# Mutating an antibody Fv against an ASCH domain-containing protein

Target, an ASCH domain-containing protein: MKYKVGDVVLVETFAGPKVHVRLKKRILKPKNGWGADGWDAQLIYKKEVDTLRKNGVPYKKDTKPVVFVFDWHIIKRKR

Starting Fv, with heavy (HC) and light (LC) chains each numbered sequentially: VH: EVQLQESGPSLVKPSQTLSLTCSVTGVSITDDLWNWIRKFPGNKFEYMGYIDYYGIAQYNPSLKSRISFTRDTSKNQFYLKLNSVTTEDTATYYCAIGDFAIWGAGTTVTVSS VL: DVVMTQSPVSLPVSLGDQASISCRSSQSLESSDGKAGLHWFLQKPGQSPKLLIYKVSTRVSGVPDRFSGSGSGTDFTFKISRVEAEDLGVYFCFQTRRPRFTFGGGTKLEIK

A model of the two together, with the target as the first chain:
């Protein structure tokens, strides 16, 4: 398994900016074939949340939301 | 078994807001991601975005200023709003479960004066 | 965005023929976690789209063995070993490797 709970990873976003998230919970969909495998992950840097909001993502002001991240949109582990 | 059904107006005037509902049976909408996709005349599909397990929407950037997704977990429905429509928004609109294994039958929306 | 190019646009066949459909992407769809994020679905006239193959080559449960997928990188192929009347319709590839999922233009499978 390449990634684990607690890892901070850089991810591609639909809005365009790449952001860092902390992996919180593994999400697997094995019964229905492909599934939307990925992670519940938390945005960790306020500046990146603010950038996403400026790019149209409807996050609440001054929050660090938990979001779903697809496996194949993870670029690399930060450390 | 899981089923999805789109509903909403078939005709919308330019500059108005298009509002669509996807009604889901057979699974709770909190248990998956939910997609909106549209198909233009000529078999051209466009992915519009999804609403995730937490009700957080992710949109195709080409639509980000005009589009919003919401959901109502008590009704097991999720919604699309597309503001300021033009004739170029004429399409068949589909909802689909997160792995795209199940789609609704689609609802055709014409934007015309 | 990743541009997906399907060929041919129309594929006339006789029942029992093999059919082969190409899908090419403008960027690699390879993933560090396994098979490429390239998928195939069918839409018959007046019906909902139906997912057939995901992650290049994995058939959705209940999809007959005559349907198969292959390829890697930027070049992918969908095949029907022996076309049946129920297979007619428009086939699409699409990719989920990059966040803005994109679709091929479709290939109409029709009788000669």
């Amino acid at each position: 398994m390449k990634y684990k709970v607690g890892d901070v990873v850089l991810v591609e976003t639909f809005a365009g900016p790449k952001v860092h998230v902390r992996l919180k919970k593994r999400i697997l969909k094995p019964k229905n074939g492909w599934g939307a495998d990925g992670w519940d992950a938390q945005l960790i840097y306020k500046k990146e949340v603010d950038t996403l909001r400026k790019n149209g993502v409807p996050y609440k002001k001054d929050t660090k939301p938990v979001v779903f991240v697809f496996d194949w949109h993870i670029i690399k582990r930060k450390r | 078994e899981v089923q999805l059904q789109e509903s909403g107006p078939s005709l919308v005037k330019p500059s108005q807001t298009l509002s669509l509902t996807c009604s889901v049976t057979g699974v709770s909408i909190t248990d998956d991601l939910w997609n909106w996709i549209r198909k233009f005349p000529g078999n051209k599909f466009e992915y519009m975005g999804y609403i995730d397990y937490y009700g957080i929407a992710q949109y195709n950037p080409s639509l980000k200023s005009r589009i919003s997704f919401t959901r109502d977990t008590s009704k097991n429905q999720f919604y699309l709003k597309l503001n300021s429509v033009t004739t170029e928004d004429t399409a068949t609109y589909y909802c689909a479960i997160g792995d795209f294994a199940i789609w609704g039958a689609g609802t055709t929306v014409t934007v015309s004066s | 965005d990743v541009v997906m190019t399907q060929s041919p646009v129309s594929l006339p066949v006789s029942l029992g023929d093999q059919a082969s459909i190409s899908c090419r992407s403008s960027q690699s769809l390879e993933s560090s976690d396994g098979k490429a994020g390239l998928h195939w679905f069918l839409q018959k006239p007046g019906q909902s789209p139906k997912l057939l193959i995901y992650k290049v080559s994995t058939r959705v449960s209940g999809v007959p063995d005559r349907f198969s997928g292959s390829g890697s990188g930027t070049d992918f192929t969908f095949k029907i070993s022996r076309v049946e009347a129920e297979d007619l319709g428009v086939y699409f590839c699409f990719q989920t490797r990059r966040p803005r999922f994109t679709f091929g233009g479709g290939t109409k499978l029709e009788i000669k």

Every structure and binding outcome described here was predicted by computation rather than measured.

## Mutant 1

This mutant combined HC Leu33 to Pro, Tyr54 to Ser and Ile56 to Ser with LC Arg100 to Pro. Predicted call: greatly reduced binding. No reliable complex emerged, so the new contacts were unknown. The original HC side chains had covered target Phe68, Phe70, Val66 and Tyr59, and shrinking them plausibly removed hydrophobic support. The starting design remained the incumbent.

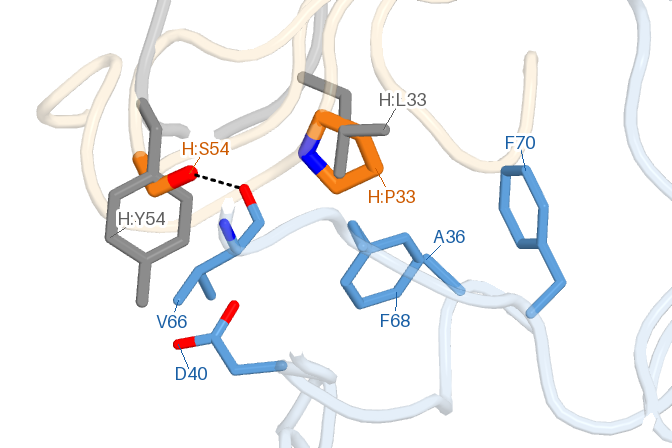
HC Leu33 to Pro and Tyr54 to Ser, with old side chains gray, new ones orange, and target residues including Asp40, Val66, Phe68 and Phe70 blue. Dashes in these pictures mark polar contacts in a single prediction; some don't hold up in repeat predictions, and the text doesn't count them.

## Mutant 2

In terms of predicted binding, LC Thr96 to Met with Pro99 to Asn was neither a gain nor a loss. LC Met96 traded target Trp34 for Phe70 and added a backbone hydrogen bond to Trp72. LC Asn99 kept target Phe14 but left Glu12, Thr13 and His73. These changes may have cancelled, and the incumbent stayed.

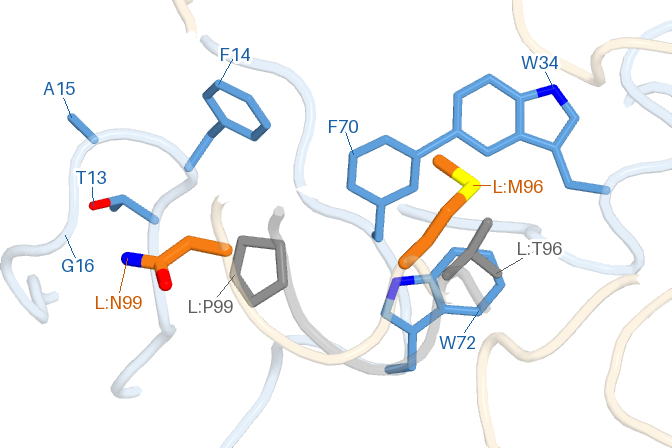
LC Thr96 to Met and Pro99 to Asn near target Phe14, Trp34, Phe70 and Trp72.

## Mutant 3

For HC Tyr54 to Asn with LC Phe101 to Trp, predicted affinity rose. LC Trp101 still lay against target Phe14, Phe70 and His73, and now also hydrogen-bonded to His73, as tryptophan's ring NH allows. HC Asn54 gave up the tyrosine's packing but preserved its hydrogen bond to target Asp40, suggesting that a small polar group sufficed. Both mutations were carried forward.

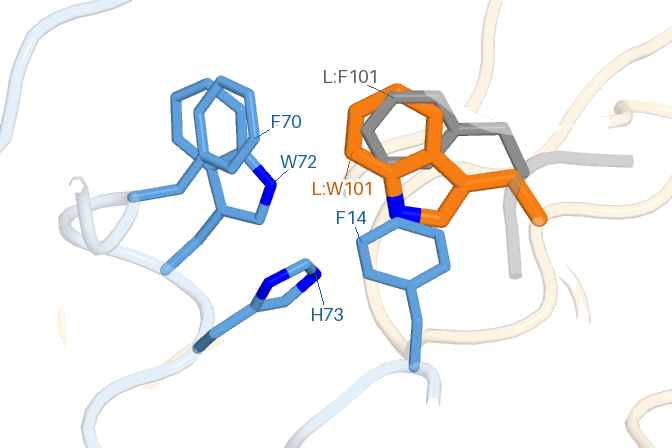
LC Phe101 to Trp beside target Phe14, Phe70, Trp72 and His73.

## Mutant 4

HC Tyr53 to Ala, Tyr59 to Thr and Gly98 to Lys, with LC Arg97 to Trp, seemed to hurt modelled binding badly. The Fv could not be placed reliably. The HC tyrosines had contacted target Ile27, Phe68 and Pro58, while LC Arg97 had formed a salt bridge to target Glu12 that tryptophan could not supply. Any of these losses might have mattered, and the incumbent stood.

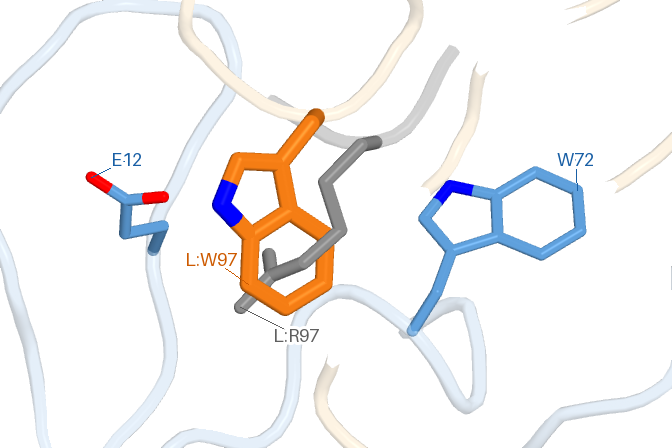
LC Arg97 to Trp near target Glu12 and Trp72.

## Mutant 5

This mutant combined HC Leu33 to Tyr and Tyr53 to Met with LC Ser32 to Phe and Tyr54 to Asn. Predicted call: reduced binding. HC Tyr33 lost target Phe68, HC Met53 lost target Ile27, and LC Asn54 left target Gly33 and Trp34. New packing between LC Phe32 and target Ile74 apparently did not compensate, and nothing was kept.

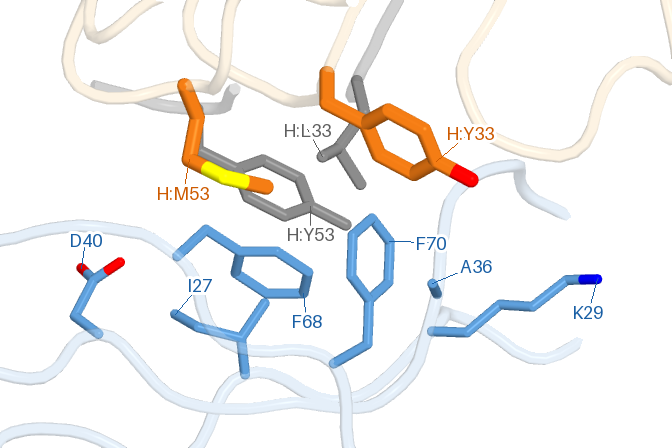
HC Leu33 to Tyr and Tyr53 to Met near target Ile27, Phe68 and Phe70.

## Mutant 6

In terms of computed binding, HC Ile56 to Val with LC Pro99 to Ala roughly matched the incumbent, which was retained. Valine, also branched and hydrophobic, preserved the contact with target Val67. LC Ala99 held only target Phe14, as asparagine had, suggesting that the proline's wider contacts were dispensable.

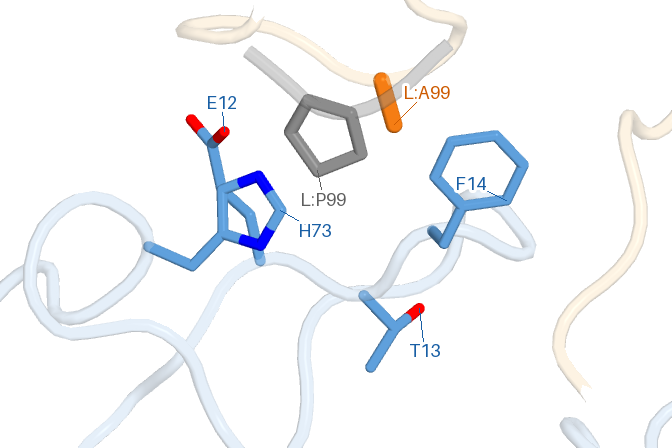
LC Pro99 to Ala beside target Glu12, Thr13, Phe14 and His73.

## Mutant 7

For HC Phe100 to Val with LC Ala36 to Ser, Gly37 to Met and His39 to Met, predicted affinity rose. LC Met37 reached target Trp72, offering the ring a flexible nonpolar partner that glycine could not. The other new side chains made no steady contact, although HC Phe100 and LC His39 had both touched target Trp34.

Elsewhere, HC Val2 met that tryptophan, and HC Asp32 and Tyr53 gained hydrogen bonds to the target backbone at Gly35 and Ala36, respectively. The benefit could have come from the methionine, this resettling or both. All four mutations entered the incumbent.

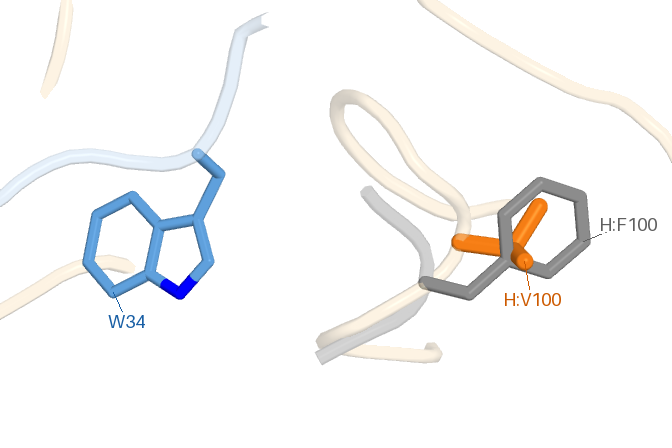
HC Phe100 to Val near target Trp34.

## Mutant 8

HC Tyr59 to Gln, Gly98 to Pro, Asp99 to Ile and Ala101 to Leu seemed to hurt predicted binding. HC Ile99 found target Phe70 and Trp72 but forfeited the salt bridge to target Lys29. HC Gln59 only grazed target Pro58, and HC Leu101 left target Trp34. The new hydrophobic contacts apparently did not repay these losses, so the incumbent stayed.

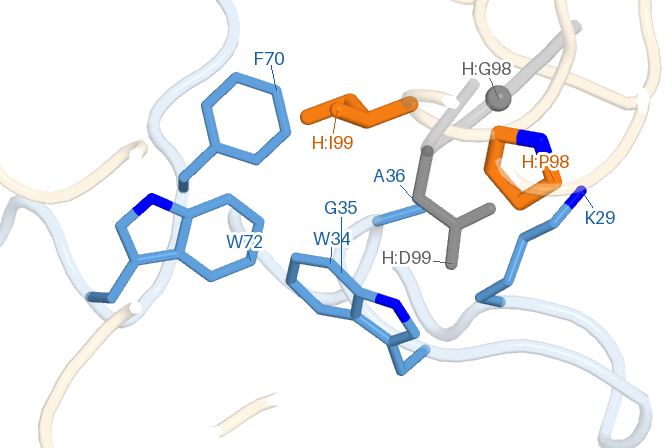
HC Asp99 to Ile and Gly98 to Pro near target Lys29, Trp34, Phe70 and Trp72.

## Mutant 9

This mutant paired HC Ile102 to Met with LC Trp101 to Glu. Predicted call: binding essentially unchanged. HC Met102 rested on target Trp34 as isoleucine had. LC Glu101 lost packing against target Phe70 and His73 but kept Phe14 and the hydrogen bond to His73, hinting that this bond mattered more than ring size. Neither mutation was adopted.

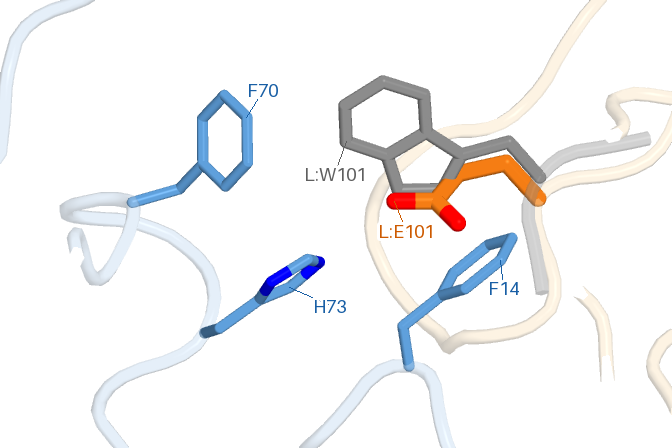
LC Trp101 to Glu beside target Phe14, Phe70 and His73.

## Mutant 10

In terms of predicted binding, HC Leu33 to Phe, Ile56 to Val, Asp99 to Gln and Ala101 to Phe together were a step backward. HC Phe33 gained target Gly35 and Ala36 but lost Phe68. HC Gln99 exchanged the salt bridge to target Lys29 for packing and backbone hydrogen bonds, HC Val56 loosened its contacts, and LC Trp101 lost its bond to target His73. The incumbent held.

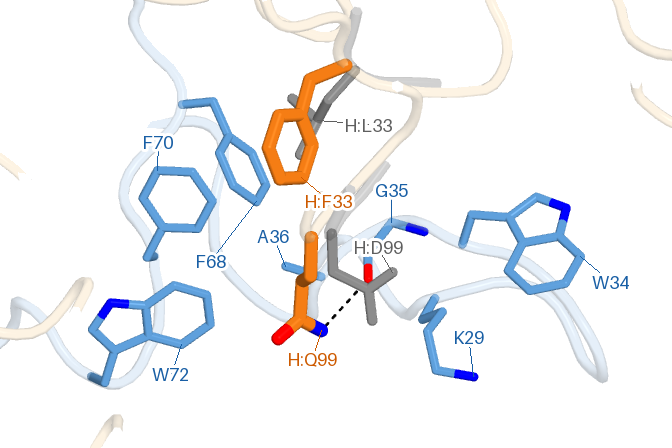
HC Asp99 to Gln and Leu33 to Phe near target Lys29, Trp34, Phe68 and Phe70.

## Mutant 11

For HC Leu33 to Met, Ala57 to Val, Gln58 to Glu and Tyr59 to Asp, computed affinity fell sharply. No dependable pose was available to explain why. HC Gln58 and Tyr59 had contacted target Phe14, Tyr59 and Pro58, an uncharged patch that would probably suit adjacent carboxylates poorly. The mutant was discarded.

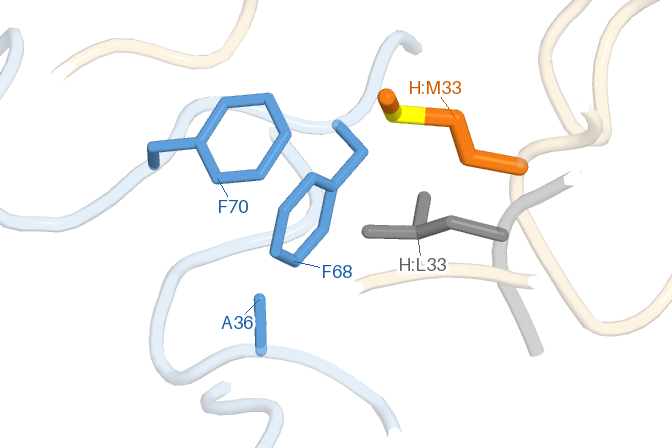
HC Leu33 to Met, laid onto the incumbent's pose, near target Ala36, Phe68 and Phe70.

## Mutant 12

HC Ile56 to Leu with Gly98 to Tyr seemed to hurt modelled binding severely. Leucine kept target Tyr59 and Val67, and tyrosine added packing on target Gly35, Ala36, Phe70 and Trp72. Losses elsewhere included the hydrogen bond from HC Gln58 to target Tyr59, but the contacts hardly explained so large a drop. The loop may have needed glycine's small size or flexibility, since mutants with lysine or proline there also fared worse. The incumbent remained.

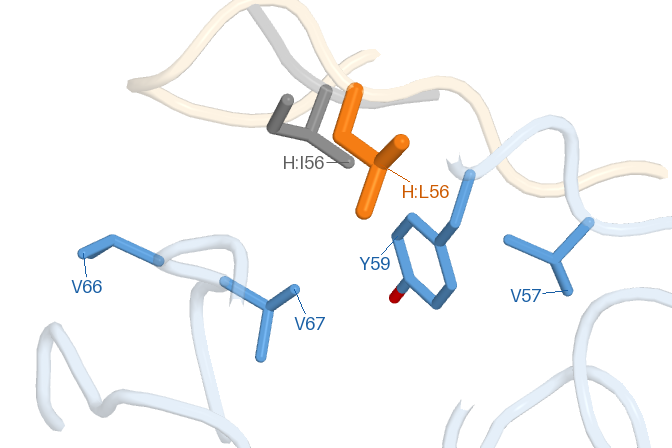
HC Ile56 to Leu beside target Val57, Tyr59, Val66 and Val67.

## Mutant 13

This mutant combined HC Leu33 to Phe, Asp52 to Glu, Ile56 to Gly and Tyr59 to Arg. Predicted call: reduced binding. HC Phe33 and Glu52 both lost packing on target Phe68, and HC Gly56 had no side chain to reach target Tyr59 or Val67. HC Arg59 swapped target Pro58 for a hydrogen bond to the backbone of target Gly56. Thinner nonpolar packing was a plausible cause, and nothing was carried forward.

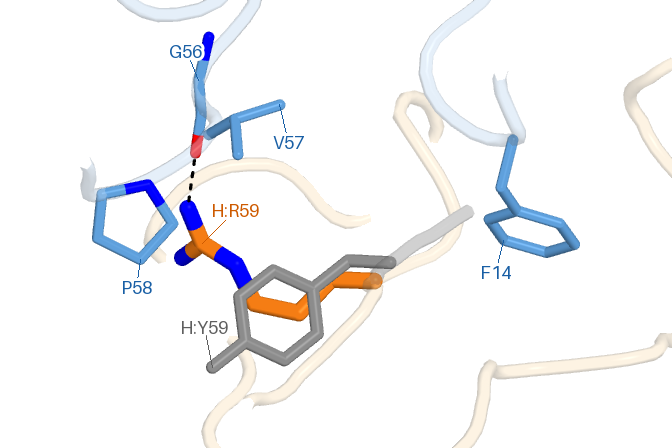
HC Tyr59 to Arg near target Phe14, Gly56, Val57 and Pro58.

## Mutant 14

In terms of expected binding, HC Tyr50 to Trp with Tyr53 to Phe was a step down from the incumbent, which stayed. HC Trp50 retained target Phe14 and Phe70. HC Phe53 kept its packing and added target Lys29 but, lacking a hydroxyl, lost the bond to the backbone of target Ala36. HC Asp32 also lost its bond to target Gly35, so weaker anchoring of that loop may have contributed.

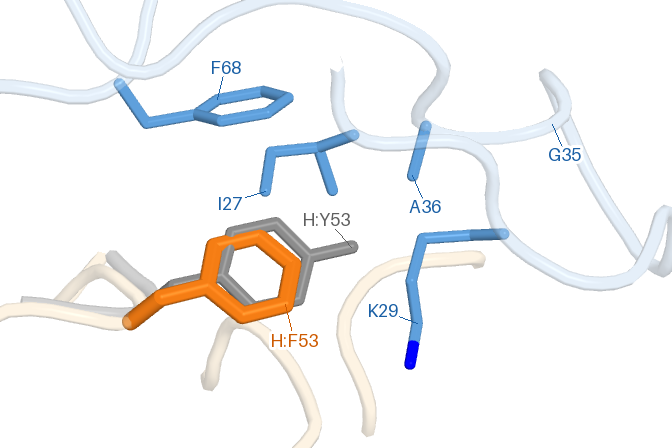
HC Tyr53 to Phe near target Ile27, Lys29, Ala36 and Phe68.

## Mutant 15

For LC Val56 to Ala, Thr58 to Asn, Arg98 to Tyr and Arg100 to Pro, predicted affinity rose. LC Tyr98 lay against target Glu12 in place of a salt bridge, and LC Arg97 lost its own bridge to that residue, while LC Ser31 gained target Trp72. LC positions 56 and 58 made no steady contact, and LC Pro100, like the arginine, only brushed target Phe14. The contacts did not clearly explain the gain, though proline might have stiffened the loop. All four mutations were kept.

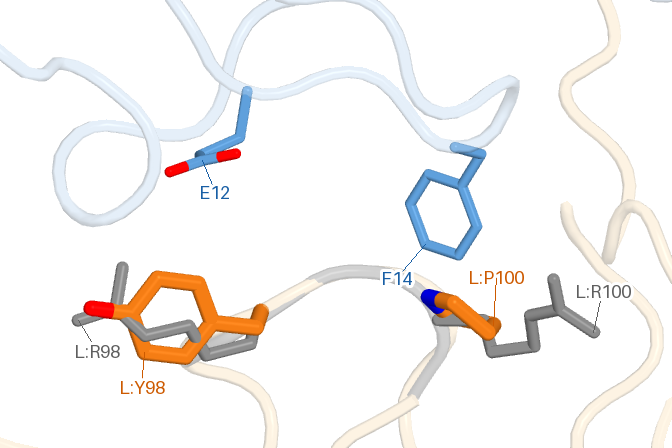
LC Arg98 to Tyr and Arg100 to Pro near target Glu12 and Phe14.

## The resulting design

Mutant 15, which inherited the mutations of mutants 3 and 7, was the best overall. It had a confidently modelled interface and was predicted to bind far better than the starting Fv.

Final sequence: VH: EVQLQESGPSLVKPSQTLSLTCSVTGVSITDDLWNWIRKFPGNKFEYMGYIDYNGIAQYNPSLKSRISFTRDTSKNQFYLKLNSVTTEDTATYYCAIGDVAIWGAGTTVTVSS VL: DVVMTQSPVSLPVSLGDQASISCRSSQSLESSDGKSMLMWFLQKPGQSPKLLIYKASNRVSGVPDRFSGSGSGTDFTFKISRVEAEDLGVYFCFQTRYPPWTFGGGTKLEIK

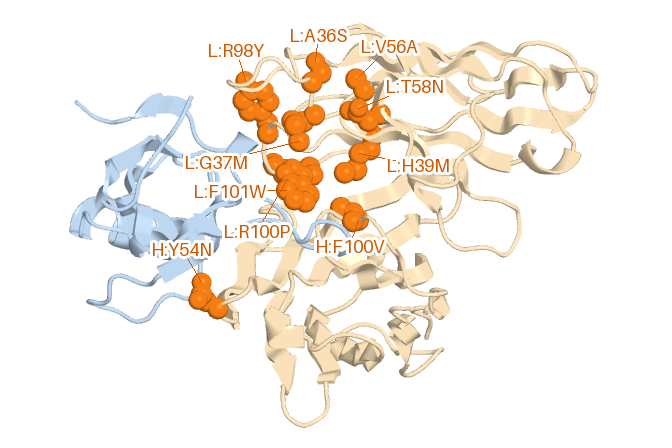
The final complex, with the target pale blue, the Fv pale orange and side chains that differ from the start as orange spheres.

## What the predictions favored

The predictions favored nonpolar cover for the target's aromatic residues. HC Leu33, Tyr50 and Tyr53 and LC Trp101 together covered target Phe14, Phe68 and Phe70. Aliphatic HC Val2, Ile97 and Ile102 met target Trp34, and LC Met37 met target Trp72. A branched hydrophobic residue at HC 56 suited target Val67.

They also favored specific polar partners: an acid at HC 99 for target Lys29, a tyrosine hydroxyl at HC 53 for the backbone of target Ala36, and hydrogen-bonding side chains at HC 54 for target Asp40 and LC 101 for target His73.

They disfavored mutants that replaced HC Leu33, Tyr53, Tyr59, Gly98 or Asp99, even when bulkier residues added contacts. Because those mutations always came with others, these are positions to treat cautiously, with none shown to be essential by itself.